A protein surface that mixes charged and nonpolar groups poses two problems at once: a binder must cover the nonpolar parts closely, and it must compensate any charge that it takes away from water. The site considered here, on a BFN domain-containing protein from Planctomycetota, is such a surface, and the binder is a nanobody. Every structure and change in binding described below is a computed prediction, not a measurement.

Target sequence: MVSSVVSSHDMTFGFLTVCTTANVGMFGGYLLVDITGRPLEFHCTAPLRVTRAQEILYGATLQRYLHGEQIGGPLLKATKLTPVAVLTDRELLLHARSHGASPVVAIQETDSQDKEEEFMSLGTFQLRPHEKDMSKIDQLRPHFESLSSSIELAEPFDRIRAAIDEAQNH

Starting nanobody: QVQLQESGGGLVQAGGSLRLSCAASGTSLRSSDMGWYRQAPGKEREFVATIFITGRTNYADSVKGRFTISRDNAKNTVYLQMNSLKPEDTAVYYCAVFDFTAGAQWYWGQGTQVTVSS

Predicted starting complex, target first:
């Protein structure tokens, strides 16, 4: 008998977002959870601010730089865990995909007028993978469904925002 | 350029209801978190409610159970339904959005006055 069965309870999921506090700029946050939604690791960035010079000089590359290199990259690299997928509530954070091995999938509330254009519908959400991960979306569905049986799929983003807000009020 | 237009404010008796609207242009509510803030005379602007792109919501403790934030993505509009209004809800109400793209800044509407008489 092979004892190397990797059961679904060993699966991890990443939740990646960017948020703001007061008028101080942006913070990236990354929460890893197990299949039941229990927290495993939490990482966040220092405050990020984009200067006017950076806006001008980066031009069309600014979003890849800010959301990929400055936010997503460091956060995805902060863990040794390899989540089955990283969910984000910011389409801009799909730029993080090039900085990690795991699929990156954007999640938002389903718009009834756009159902025909979504890649995957799950409950009240539509899920849009990074283009490199488009072929993986069908195999990811059962994993998202399993996690959804334990928590509302978007709830971990609230935890990240609350944790960052709590840390900034000290 | 992002522009926010509030409407629906006015004078109402305590216990009454109002519905505020905020129409957005220059940004999509599908890609933005939208919030309501308020400022009473002589006080700091305070958080009231936010609705996130995922549809999840958050409320200040002082308004939970009485206020409901919602949005209509087709109309690019966010709403604040205010029930069981109290005199302490009297304030200018502002719609706000934070743009996470280049610039990374808050955008605010002009505000709409809500006055709750006893």

Residues are numbered sequentially along each chain, not by an antibody scheme. In the binder's first loop, CDR1, R30 pairs with target D111 and D114, and D33 with target R90. CDR2 lies against the target's helix around D158 and strand around Q108, while CDR3 covers target V18, T20 and M26. Each candidate is built from and compared with the template, the best design so far.

The first candidate, T54N/W106E, has a far looser predicted hold on the target. In the template, CDR2 residue T54 rests on target A154, while W106 in CDR3 covers target T20 and hydrogen-bonds to the backbone of target A22. The candidate cannot be placed reliably, so it is only an inference that more polar side chains suit these spots poorly.

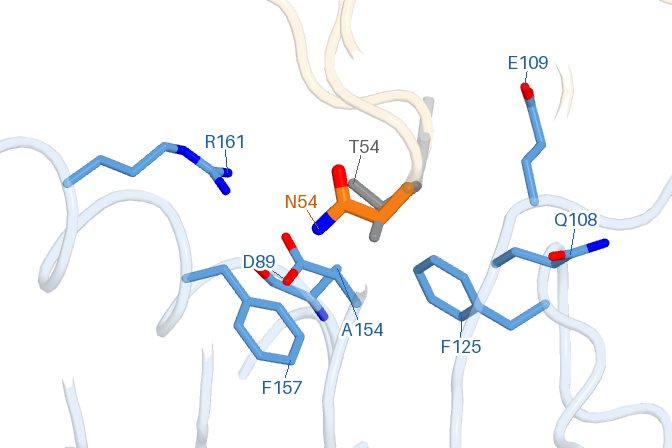
T54N laid onto the template's pose near target D89, F125, A154 and F157, with the old side chain gray, the new one orange and target residues blue. The close-ups each come from a single predicted structure, whose polar contacts are dashed; the text goes by what most predictions agree on, which may be fewer bonds.

Upon F52W/A102F/A104M, the complex is predicted to form less readily. The binder shifts: residue 52 in CDR2 leaves target R161 for G37, R38 and R159, residue 104 in CDR3 leaves target M26 for F42, and binder F102 finds no lasting partner. The original pose probably cannot accommodate all three larger side chains.

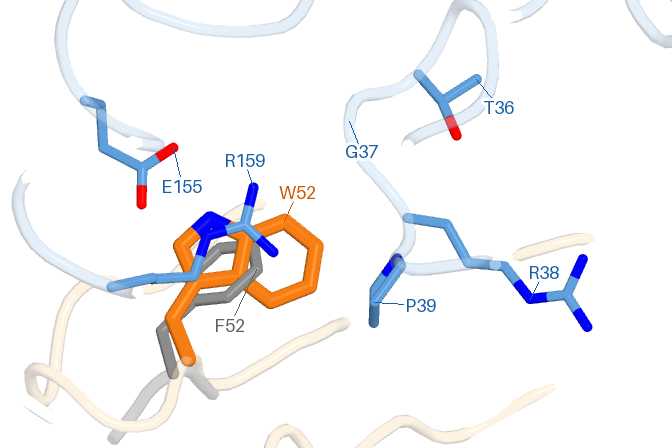
F52W near target G37, R38 and R159, with the old binder laid onto the new pose.

Following T54L/N58K, predicted affinity increases. Where threonine reached only target A154, leucine also meets D89, I107, Q108, F125 and F157, apparently filling a largely hydrophobic pocket. Nearby in CDR2, K58 forms a salt bridge with target D165, where asparagine had no steady partner. Together the replacements seem to outweigh losses that include a backbone hydrogen bond between binder I53 and target E109. This candidate becomes the template.

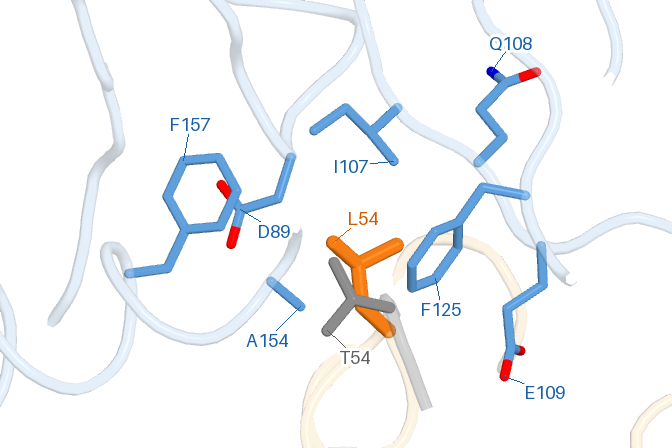
T54L among target D89, I107, Q108, F125, A154 and F157.

Between the template and R30W/L54I/G55A, the better predicted binder is the template. W30 trades a salt bridge with target D111 for contact with E109 and S112. Binder I54 stays in the pocket but misses target A154, and a new backbone hydrogen bond from binder A55 to target E109 apparently does not compensate.

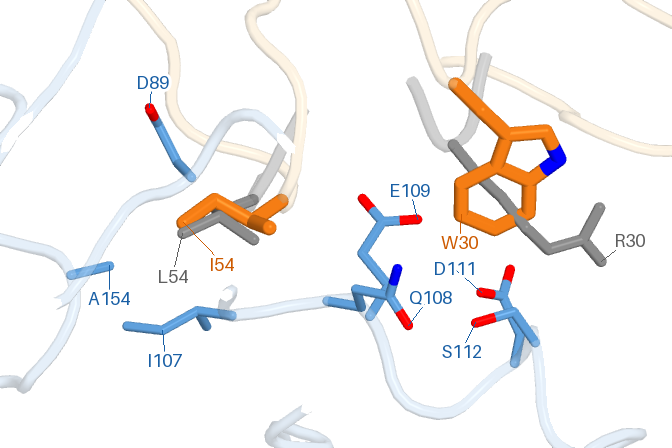
L54I and R30W with target I107, E109, D111, S112 and A154.

The replacements R56S/A102D leave the modelled hold neither tighter nor looser. In CDR2, R56 formed salt bridges with target E152 and D158, whereas serine offers only a hydrogen bond to D158. Binder residue 102 still just grazes target E55. Gains elsewhere, including a bridge from binder R30 to target D114, may offset the loss, or the original bridges may be worth little. The template is kept.

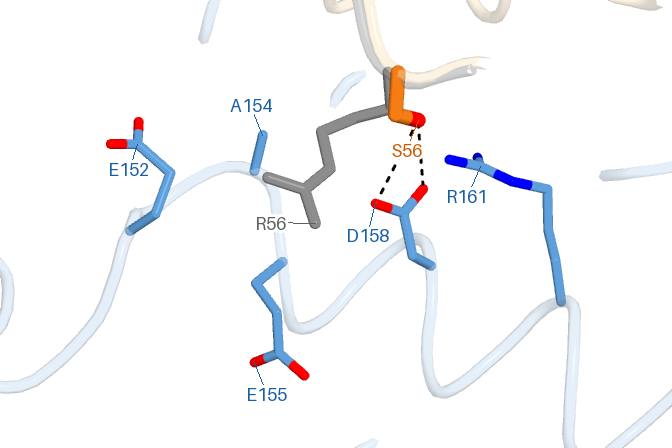
R56S beside target E152, A154, E155 and D158.

With S28T/I53S/F98I, the complex is expected to form more readily. In CDR2, I53 lay against the charged target residues D89 and R90; serine instead hydrogen-bonds to the D89 backbone, plausibly a better match for polar surroundings. In CDR3, I98 gives up most of phenylalanine's contact with target T20 and M26, while binder F100 and A104 settle onto T20. Binder residue 28 has no steady contact either way. No replacement can be credited alone, and all three enter the template.

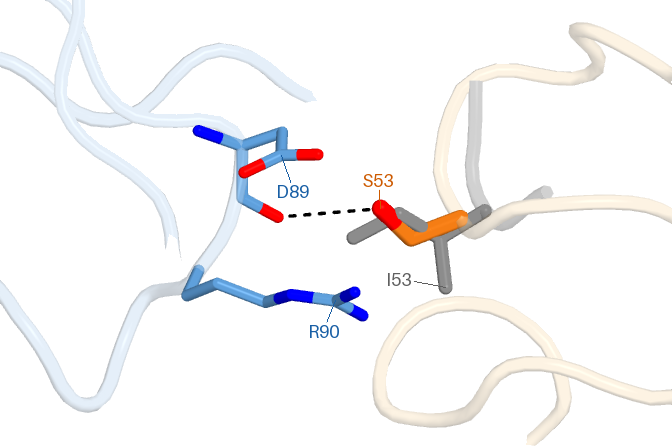
I53S beside target D89 and R90.

Computed affinity following L54F/F100V decreases sharply. In the template, L54 fills its pocket, and F100 in CDR3 spreads over target V18, C19, T20, M26 and R90. No dependable pose emerges for the candidate, but a ring might crowd the first site, and valine is probably too short to cover the second.

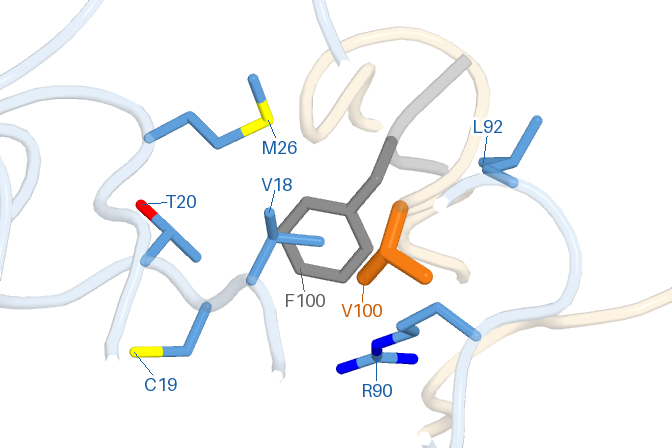
F100V laid onto the template's pose near target V18, C19, T20, M26 and R90.

Of the template and L54F/T101S, the template is predicted to bind better. F54 gains a backbone hydrogen bond with target E109 but loses I107, F125 and F157, as though the ring cannot enter the pocket. In CDR3, residue 101 loses its backbone bond to target H67. Since L54F recurs here with a milder penalty, F100V probably contributes to the preceding candidate's steep drop.

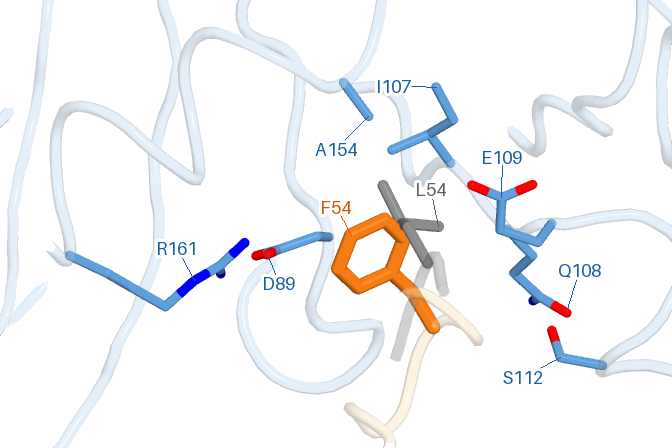
L54F with target D89, I107, Q108, E109 and A154.

The change L54Y/A102W/A104L loosens the predicted hold. Tyrosine hydrogen-bonds to target D158 but gives up I107 and F125, and binder K58 loses its salt bridge. In CDR3, W102 moves from target E55 to L62 and Q63, and L104 adds target G25. The new contacts may not repay a poorer fit in CDR2.

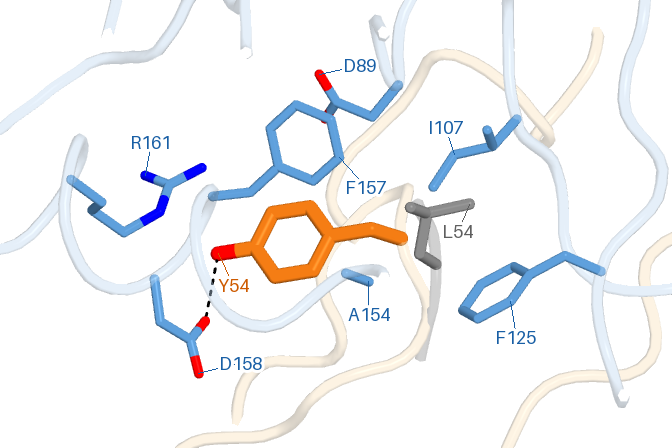
L54Y with target I107, F125, F157 and D158.

Upon L54V/F100W/A104W, the modelled complex forms less readily. The shorter valine no longer reaches target Q108 or F157. W100 covers the same patch as phenylalanine but lacks its backbone hydrogen bond to target H67. W104 spreads widely, reaching target L48, V50, L66 and I71, so broader contact at one position does not ensure a better design.

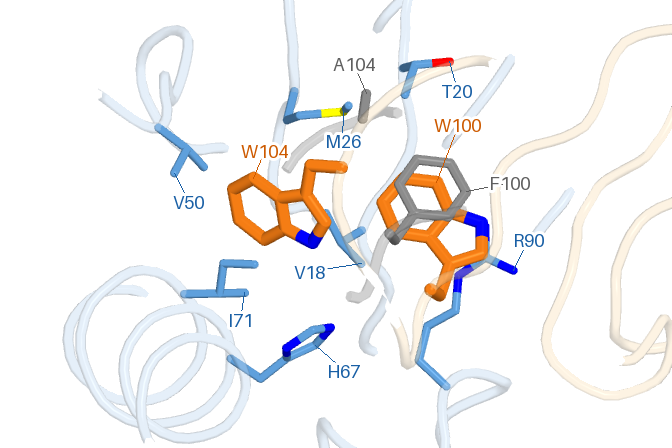
F100W and A104W with target V18, M26, V50, H67 and I71.

Predicted affinity following F52W/G55E/R56W falls steeply. In the template, F52 lies on target R161, G55 brushes target E109, and R56 pairs with target E152 and D158. The candidate has no trustworthy pose to explain the result, although added bulk and a more negative CDR2 facing acidic residues are plausible causes.

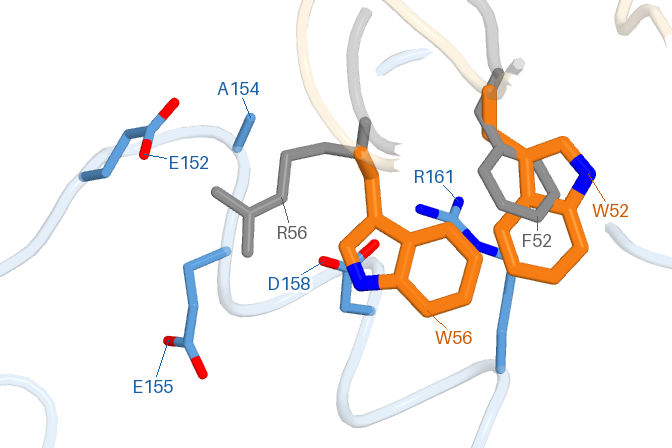
R56W and F52W laid onto the template's pose near target E152, D158 and R161.

Set against R56K/K58E/G103A, the template is the better predicted binder. K56 keeps the bridge to target D158 but not to E152. E58 loses the bridge to target D165, as expected when a charge is reversed. In CDR3, A103 gains contact with target V50, apparently too little in return.

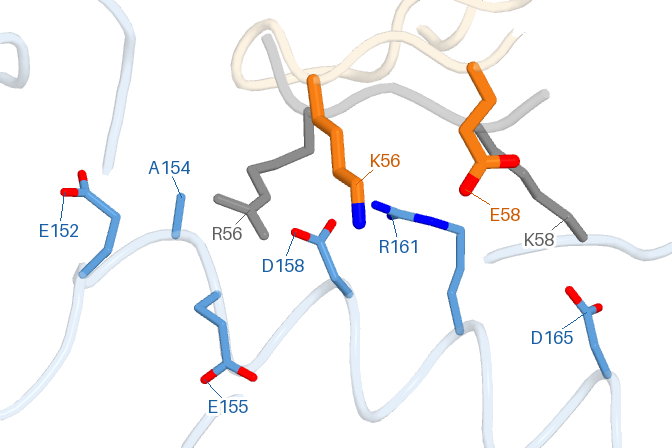
R56K and K58E with target E152, D158 and D165.

The replacements R30Y/L54I/G103M make the computed hold far looser. Tyrosine forfeits the salt bridge to target D114, isoleucine loses target I107 and Q108, and methionine meets target V50 where glycine made only glancing contact. These changes do not fully explain so large a loss.

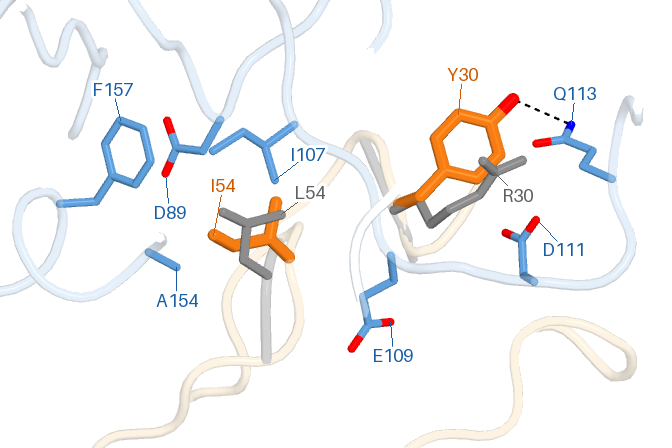
L54I and R30Y with target D89, I107, D111 and F157.

With S32K/R56Q, the complex is predicted to form about as readily as before. CDR1 residue 32 loses only a faint contact with target R90. Q56 lacks arginine's salt bridges but lies against target A154 and D158 and hydrogen-bonds to both. As with serine, a neutral polar side chain seems adequate here. The template is unchanged.

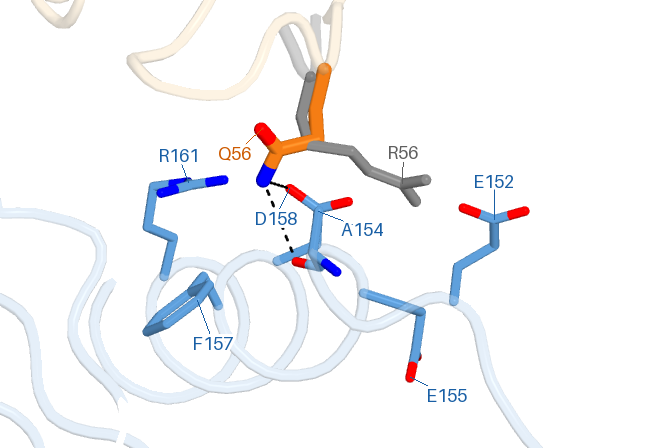
R56Q beside target E152, A154 and D158.

Following F52R/G103S/A104G, expected affinity decreases. R52 pairs with target D158 but brings its positive charge close to target R161, and binder K58 loses its bridge. S103 hydrogen-bonds to the backbone of target V50, while G104, lacking alanine's methyl group, scarcely reaches target T20 and M26. Both repulsion and lost packing may contribute.

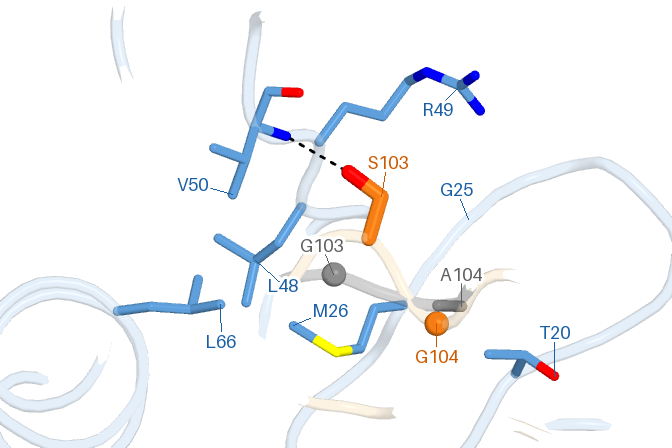
G103S and A104G with target T20, M26 and V50.

The best design is therefore the template carrying S28T/I53S/T54L/N58K/F98I. It is predicted to bind far better than the starting nanobody, and its interface is modelled with confidence.

Final sequence: QVQLQESGGGLVQAGGSLRLSCAASGTTLRSSDMGWYRQAPGKEREFVATIFSLGRTKYADSVKGRFTISRDNAKNTVYLQMNSLKPEDTAVYYCAVIDFTAGAQWYWGQGTQVTVSS

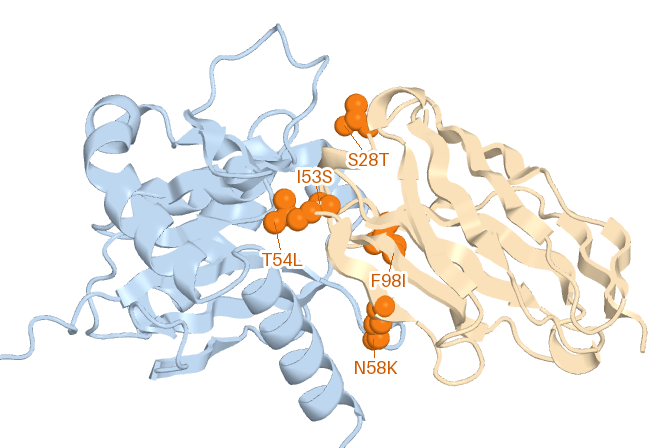
The final complex, with the target pale blue, the binder pale orange and side chains that differ from the start as orange spheres.

For this target, the predictions favor two hydrophobic anchors, although replacements always come in groups and individual roles remain inferences. One is leucine at binder position 54, in the pocket lined by target I107, F125, A154 and F157; every candidate with a β-branched or aromatic residue in its place fares worse. The other is phenylalanine at 100, over target V18, T20 and M26, supported by A104 and W106.

Around these anchors, the predictions favor a small hydrogen-bonding residue at binder position 53, together with isoleucine at 98, and complementary charges: binder K58 for target D165, R30 for target D114, D33 for target R90 and R71 for target E109. Position 56 appears to accept arginine, glutamine or serine, each engaging target D158. The changes to avoid are those found only in candidates predicted to bind more weakly: acidic residues at 55, 58 or 106, aromatic ones at 30, replacement of F52, and bulky side chains at 102 to 104.